The target was the FlgN protein from Lachnospiraceae.

Target sequence: MENREEFLTEVLRRVQRNYVHMVEIERLTKDMGASLSRNDRESVELLLKMRGEEMDQAGEVRQEIRTILEAVDEEERKKFRSWLNGENTYEPDSFEARKITELSKQTQQVLNRTISLDKVLNSKVAGKESYYQATS

Starting nanobody (VHH), numbered sequentially along the chain: QVQLVESGGGLVQPGGSLRLSCAASGFPFLGYQMIWVRQAPGKGPEWIANINGSGPITRDDSTKGRFTISRDNAKNTLYLQMTSLKPEDTALYYCARLPLPGYSIDYRGPGTQVTVSS

Computed backbone of the complex, before any changes:
Amino acid sequence: MENREEFLTEVLRRVQRNYVHMVEIERLTKDMGASLSRNDRESVELLLKMRGEEMDQAGEVRQEIRTILEAVDEEERKKFRSWLNGENTYEPDSFEARKITELSKQTQQVLNRTISLDKVLNSKVAGKESYYQATS
Amino acid sequence: QVQLVESGGGLVQPGGSLRLSCAASGFPFLGYQMIWVRQAPGKGPEWIANINGSGPITRDDSTKGRFTISRDNAKNTLYLQMTSLKPEDTALYYCARLPLPGYSIDYRGPGTQVTVSS
């Protein structure tokens, strides 16, 4: 496939941007929890809007990655998807592929921490009862 | 306790319009991405559209732009405006919550029936 390195570079840039958005979403979620604990509803509303904007931007970045993958041939696309999922199905064969895999794993860790924070946040809104039945 | 309760379904003729509502409670509604899903008898669930606090994010291509998602954060309510309805749109429609980007739904409502028939 021609321009493979260019495709990898463009995917890596977007994986980095998505990671930054996800870290900011985590920070905003922590700040909302703190604001709820002191009954600062105005700050909670602002932080909810800011988090929503970060989520929208992360969604746009992920859509850009999907668009790049549509331009990559089918054989290479399977490799790119493996690395974007943080999987070892295909051994990363370049610096970019290794970084994509590493950042995708780190992004998953940020997401997992943020889910835990979000569950605590929801329990504060609903009083003292927990609503975290993430269906299992 | 997170609750989602849909309304606005019913029987409608082909070419008609309906607006579905989803009343949300028990969480800070503004900060959550919301979706509409439909399920026809004997079929799997189908993702229709999603929205965050700043506006619509993604639409299901199967509706070809006939359905519009919106929200009123002051009323904690999610909407689905359906136009040019077809018999194949007949399904149970539910709203659901997405807690974070890239995560699966964590809560959904019982749904409201939409039947498109002559």

All structures described here, like all gains, losses and neutral effects, were computed rather than measured.

## Mutant 1: P28M and T58Y

The first mutant combined P28M in CDR1 with T58Y in CDR2, and the modelled interaction became much stronger. Binder Pro28 had rested against target Leu48, Leu121 and Val125. Methionine kept these partners and also reached Val44, as suits a longer, flexible side chain in a hydrophobic patch. Position 58 made no persistent contact as either residue, and binder Leu30 lost its contact with target Lys49. The contacts pointed to Met28 as the likelier contributor, but the replacements were not tested separately. Both were carried forward in the incumbent, the best design so far.

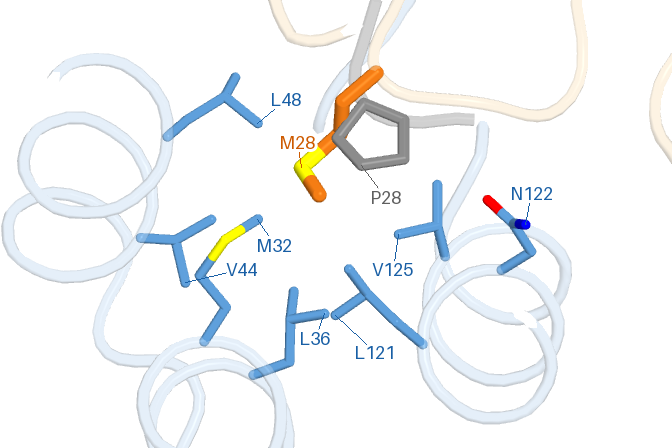
The P28M site, with the old side chain in gray, the new one in orange and target residues, including Val44, Leu48, Leu121 and Val125, in blue. The close-ups each come from a single predicted structure, whose polar contacts are dashed; the text counts only contacts that most of the models share.

## Mutant 2: Y32F

Y32F, in CDR1, was predicted to be strongly deleterious. In the incumbent, Tyr32 formed hydrogen bonds with target Arg51, Asp118 and Asn122 and lay against Asp118. With phenylalanine, the nanobody could not be placed reliably on the target. Since the two residues differ only by a hydroxyl, that group probably helped anchor the loop at this polar site.

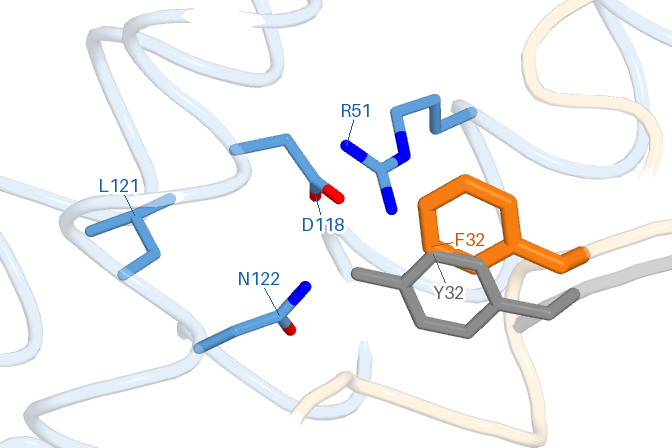
Y32F beside target Arg51, Asp118, Leu121 and Asn122.

## Mutant 3: Y103F

The CDR3 replacement Y103F produced a large predicted loss. Phenylalanine packed against target Leu111 and Ile115 just as tyrosine had, so the local contacts did not explain the result. The differences lay in CDR1, where binder Met28 lost target Val44 and binder Tyr32 lost its hydrogen bond to target Asn122. The hydroxyl may therefore have influenced how the nanobody sat as a whole.

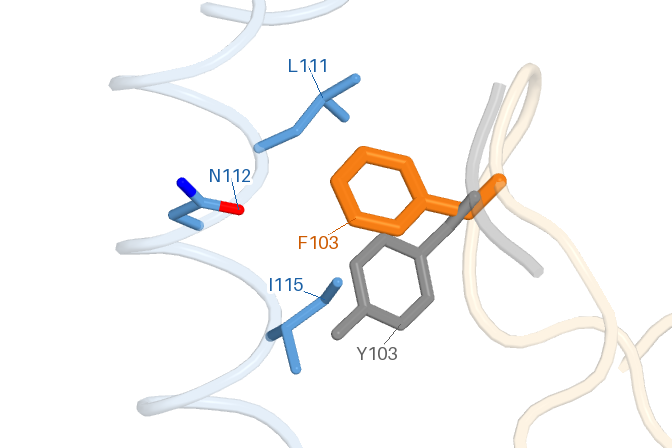
Y103F with target Leu111, Asn112 and Ile115.

## Mutant 4: Y32M

With Y32M, the modelled interaction became much weaker. No dependable binding arrangement emerged. Methionine offers flexible hydrophobic bulk, but it is a poor hydrogen-bonding partner and presumably could not stand in for tyrosine among target Arg51, Asp118 and Asn122.

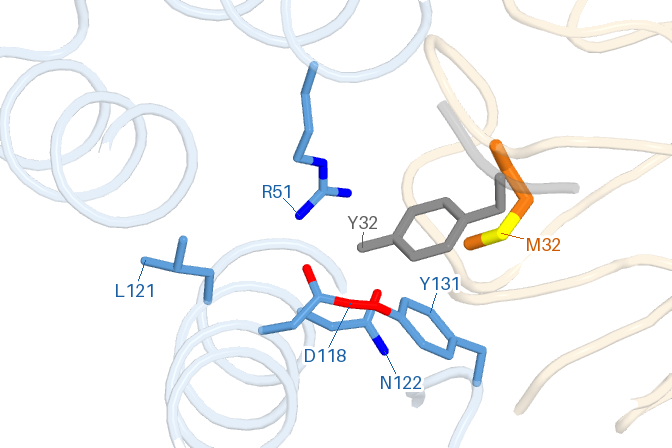
Y32M with target Arg51, Asp118, Asn122 and Tyr131.

## Mutant 5: G102D

The mutant carrying G102D in CDR3 underperformed the incumbent in silico by a wide margin. Binder Gly102 had only grazed target Arg62 and Leu111. Although an aspartate might in principle pair with that arginine, the predicted complex was too uncertain to interpret. Glycine permits backbone conformations that other residues disfavor, so the cost may have come from loop shape or crowding.

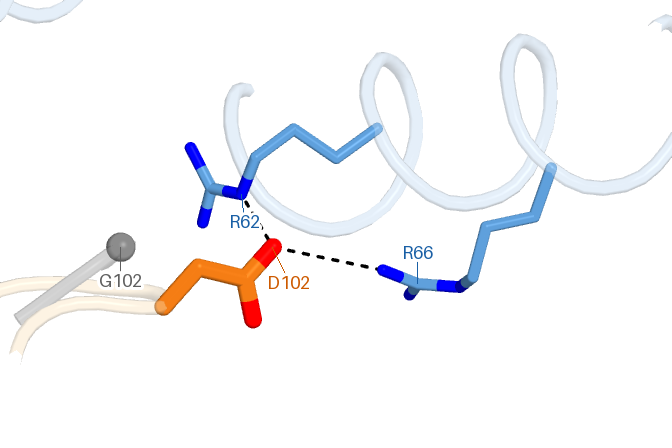
G102D shown with target Arg62 and Arg66.

## Mutant 6: Y32N and R97N

Pairing Y32N in CDR1 with R97N in CDR3 led to a large predicted loss. The original residues converged on one site: binder Arg97 formed a salt bridge with target Asp118 and a hydrogen bond with Asn122, both also partners of binder Tyr32. The double mutant had no credible docked position. Asparagine is polar but short and uncharged, and probably could not rebuild this network, although this mutant alone could not apportion the loss.

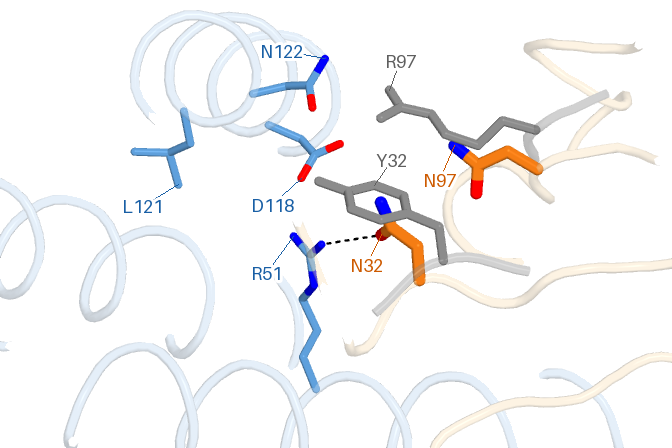
Y32N and R97N with target Arg51, Asp118 and Asn122.

## Mutant 7: P101L

P101L, in CDR3, was predicted to be highly deleterious. Binder Pro101 had nestled against target Ile25, Met55 and Ala58, whereas the leucine mutant could not be positioned with confidence. Hydrophobicity alone thus seemed insufficient. The compact proline ring may have fitted this surface while also holding the loop in shape.

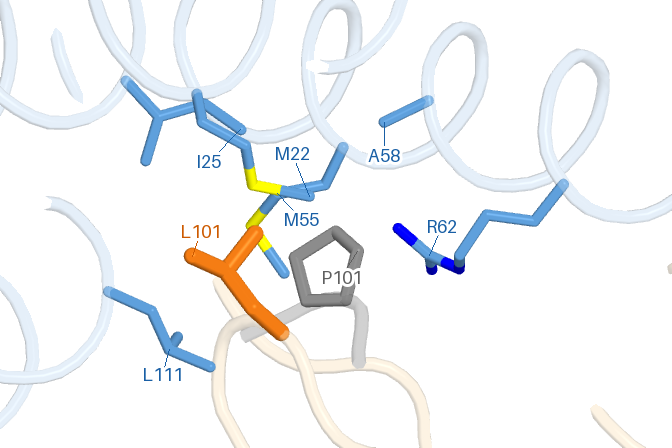
P101L among target Met22, Ile25, Met55 and Ala58.

## Mutant 8: Y103N

The modelled interaction weakened sharply with Y103N. The aromatic ring that had covered target Leu111 and Ile115 gave way to a small amide, and the placement of the nanobody became uncertain. Asparagine is a poor match for aliphatic side chains, but Y103F had also fared badly, suggesting that the ring and its hydroxyl were needed together.

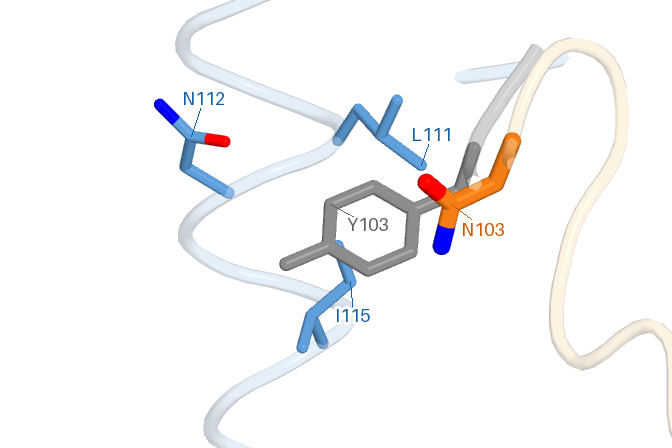
Y103N near target Leu111, Asn112 and Ile115.

## Mutant 9: Y32Q

Y32Q markedly underperformed the incumbent in silico. Glutamine can donate and accept hydrogen bonds, yet it yielded no trustworthy complex. Engaging target Arg51, Asp118 and Asn122 probably required a polar group held at the distance and angle that the rigid tyrosine ring provided.

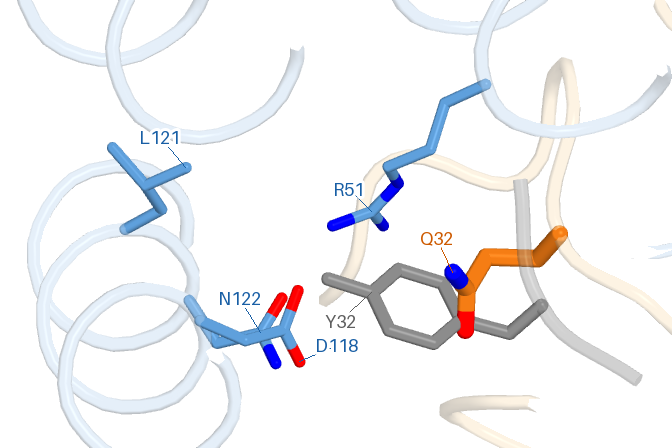
Y32Q alongside target Arg51, Asp118, Leu121 and Asn122.

## Mutant 10: Y103D

A large predicted loss followed Y103D. As with asparagine, no well-defined binding mode remained. Aspartate removed the tyrosine that had packed against target Leu111 and Ile115, and its charge would probably be costly to bury against those nonpolar residues.

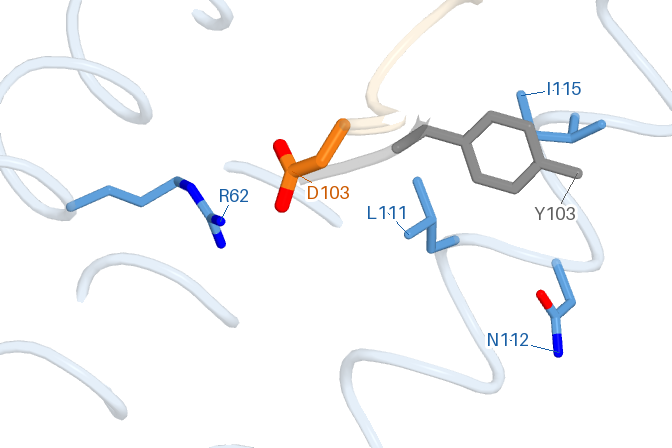
Y103D laid onto the earlier design's pose, with target Arg62, Leu111, Asn112 and Ile115.

## Mutant 11: R97L

R97L made the modelled interaction far weaker. Leucine could supply neither the salt bridge to target Asp118 nor the hydrogen bond to Asn122, and the mutant lacked a reliable orientation on the target. Because binder Tyr32 was left intact, this result indicated that Arg97 mattered in its own right, probably through its charge and reach.

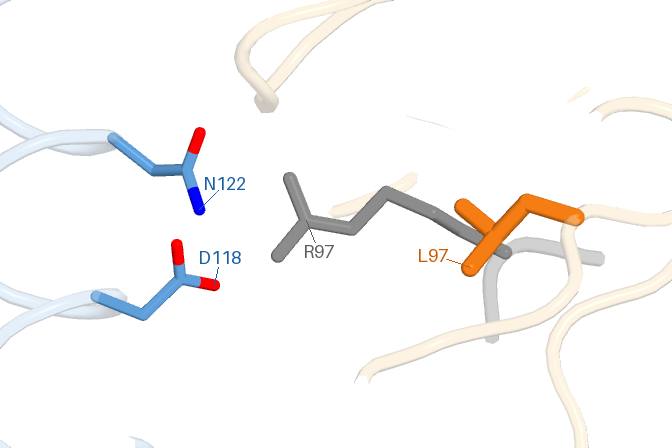
R97L with target Asp118 and Asn122.

## Mutant 12: P56H

P56H, in CDR2, was predicted to be beneficial. Binder Pro56 had made only glancing contact with target Asp56, and histidine found no consistent partner. Elsewhere, binder Leu30 ceased to pack against target Leu48. These contacts did not account for the gain, which may have been indirect. His56 joined Met28 and Tyr58 in the new incumbent.

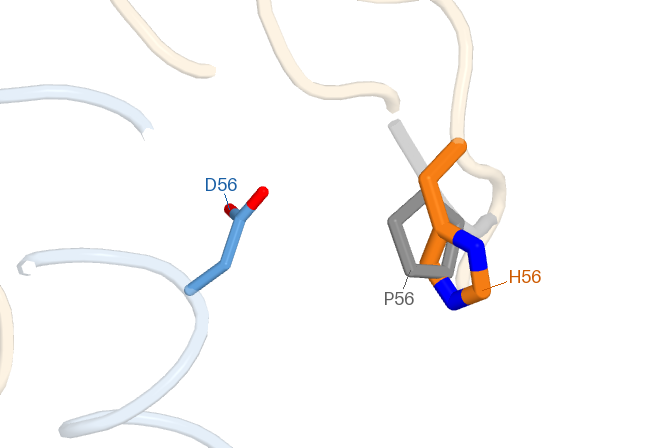
The binder replacement P56H and target Asp56.

## Mutant 13: L30R

The CDR1 replacement L30R brought a large predicted gain. Binder Leu30 had by this stage no stable contact with the target. Arginine formed a salt bridge with target Glu45, packed against Leu48 and Ala134, and donated a hydrogen bond to the backbone of Tyr132. Its aliphatic stem and charged tip appeared well suited to a site where nonpolar surface adjoined an acidic residue. Arg30 was retained, and this mutant became the incumbent.

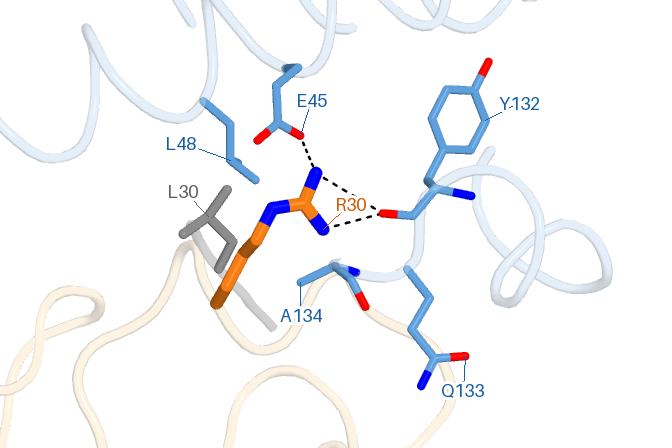
L30R with target Glu45, Leu48, Tyr132 and Ala134.

## Mutant 14: Y32P

Against the updated incumbent, Y32P was predicted to be severely deleterious. Proline merely brushed target Met55 and made none of the tyrosine's hydrogen bonds. Neighboring contacts also shifted. Binder Phe27 and the Met28 backbone engaged target Asn122, while the Met28 side chain exchanged target Val44 for Met32. Binder Val2 lost target Asn122, and binder Arg30 lost its bond to the target Tyr132 backbone. The new contacts apparently could not compensate for the missing polar anchor.

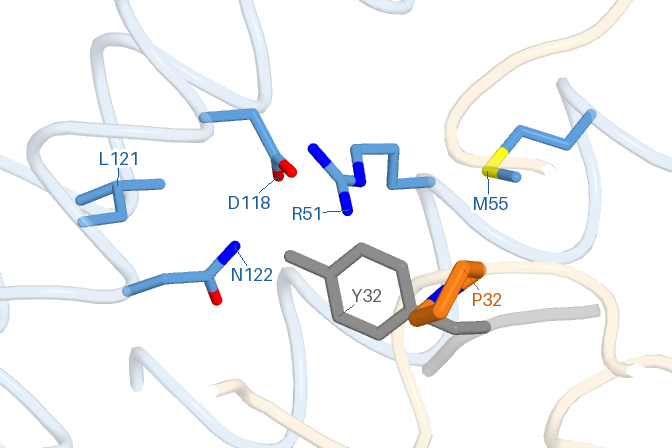
Y32P with target Arg51, Met55, Asp118 and Asn122.

## Mutant 15: M28F and P101L

The combination of M28F and P101L greatly underperformed in silico. Binder Phe28 kept target Val44, Leu48 and Val125 and added Leu36, but gave up Leu121 and Tyr132. Binder Leu101 kept target Met22 and Ile25 while trading Met55 and Ala58 for Leu111. Beside it, binder Leu100 gained contacts with target Arg51, Met55 and Asp118, and binder Pro99 lost target Ile115, suggesting a displaced CDR3. The links from binder Val2 to target Asn122 and from binder Arg30 to target Tyr132 also disappeared. P101L alone had caused a large predicted loss in an earlier incumbent and might have sufficed here, so the effect of M28F remained unresolved.

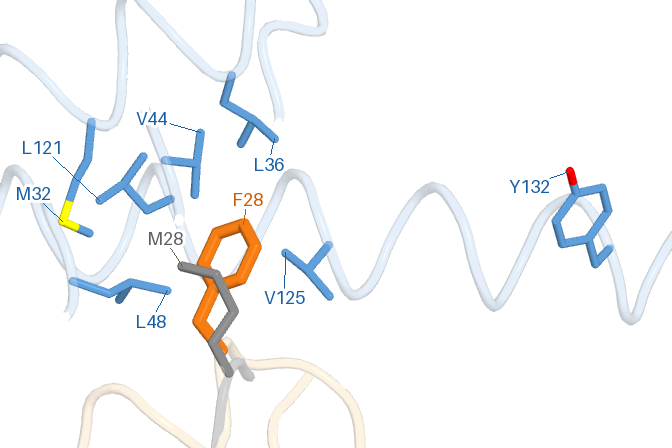
M28F among target Leu36, Val44, Leu48, Leu121, Val125 and Tyr132.

## Mutant 16: G26Y and G102E

With G26Y in CDR1 and G102E in CDR3, the modelled interaction became weaker. The backbone hydrogen bond from binder Gly26 to target Glu129 gave way to tyrosine packing against Ala126. Binder Glu102 lay against target Arg62 and formed a salt bridge with it, where glycine had hardly made contact. However, binder Val2, Arg30 and Tyr103 lost their respective contacts with target Asn122, Tyr132 and Leu111. The added interactions may have come at the expense of the overall fit, although neither replacement could be singled out.

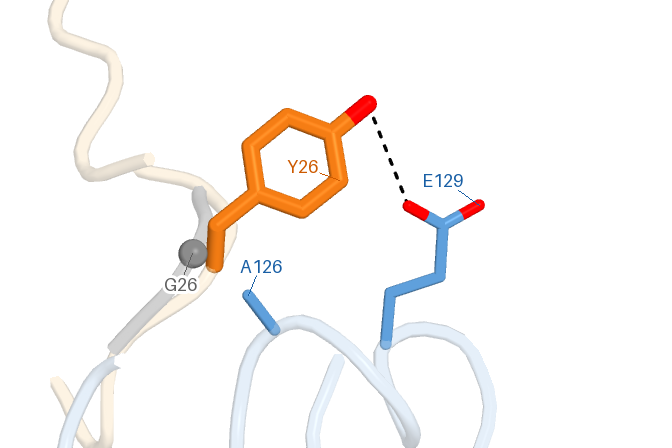
G26Y with target Ala126 and Glu129.

## Mutant 17: N52S

N52S, in CDR2, was predicted to be essentially neutral. Serine preserved the hydrogen bond that asparagine had made with target Asp56. Binder Ser54 gained a bond to the same aspartate, while binder Val2 lost its contact with target Asn122. Either small polar residue seemed adequate at position 52, and the incumbent was kept with Asn52.

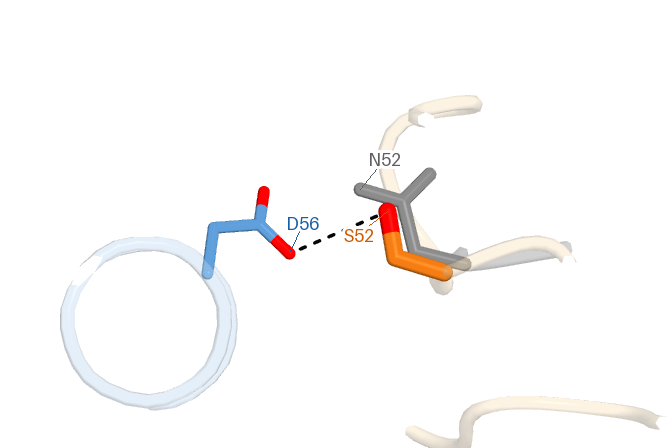
N52S beside target Asp56.

## The preferred design and its interface

Mutant 13 was the best design overall. It carried P28M, L30R, P56H and T58Y, and it far outperformed the starting nanobody in silico.

Final sequence: QVQLVESGGGLVQPGGSLRLSCAASGFMFRGYQMIWVRQAPGKGPEWIANINGSGHIYRDDSTKGRFTISRDNAKNTLYLQMTSLKPEDTALYYCARLPLPGYSIDYRGPGTQVTVSS

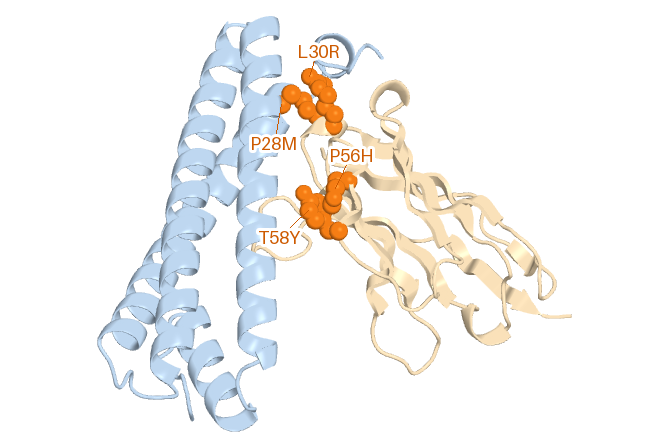
The whole final complex, with the target in pale blue, the binder in pale orange and the side chains that differ from the start as orange spheres.

The predictions favored a binder that met a polar site on the FlgN helices precisely and covered the hydrophobic patches around it. At the polar site, they called for tyrosine at binder position 32, bonded to target Arg51, Asp118 and Asn122, and arginine at position 97, paired with Asp118. Elsewhere in CDR1, arginine at position 30 suited target Glu45 and gave the largest gain attributable to a single replacement. A flexible hydrophobic methionine at position 28 fitted the target patch of Val44, Leu48, Leu121 and Val125, although its benefit was never isolated.

In CDR3, the predictions favored proline at position 101, against target Met22, Ile25, Met55 and Ala58, and tyrosine at position 103, against Leu111 and Ile115. Binder Pro99 and Leu100 added nonpolar packing but were not varied. CDR2 appeared more permissive, accepting asparagine or serine at position 52 and preferring histidine to proline at position 56 for no evident structural reason.

The changes to avoid, on this computed evidence, were removing the hydroxyl or ring of binder Tyr32 or Tyr103, neutralizing Arg97, exchanging Pro101 for leucine and putting aspartate in place of Gly102. Glutamate at position 102, tested only alongside G26Y, also warranted caution, since its new salt bridge came in a mutant that lost established contacts and was predicted to bind more weakly.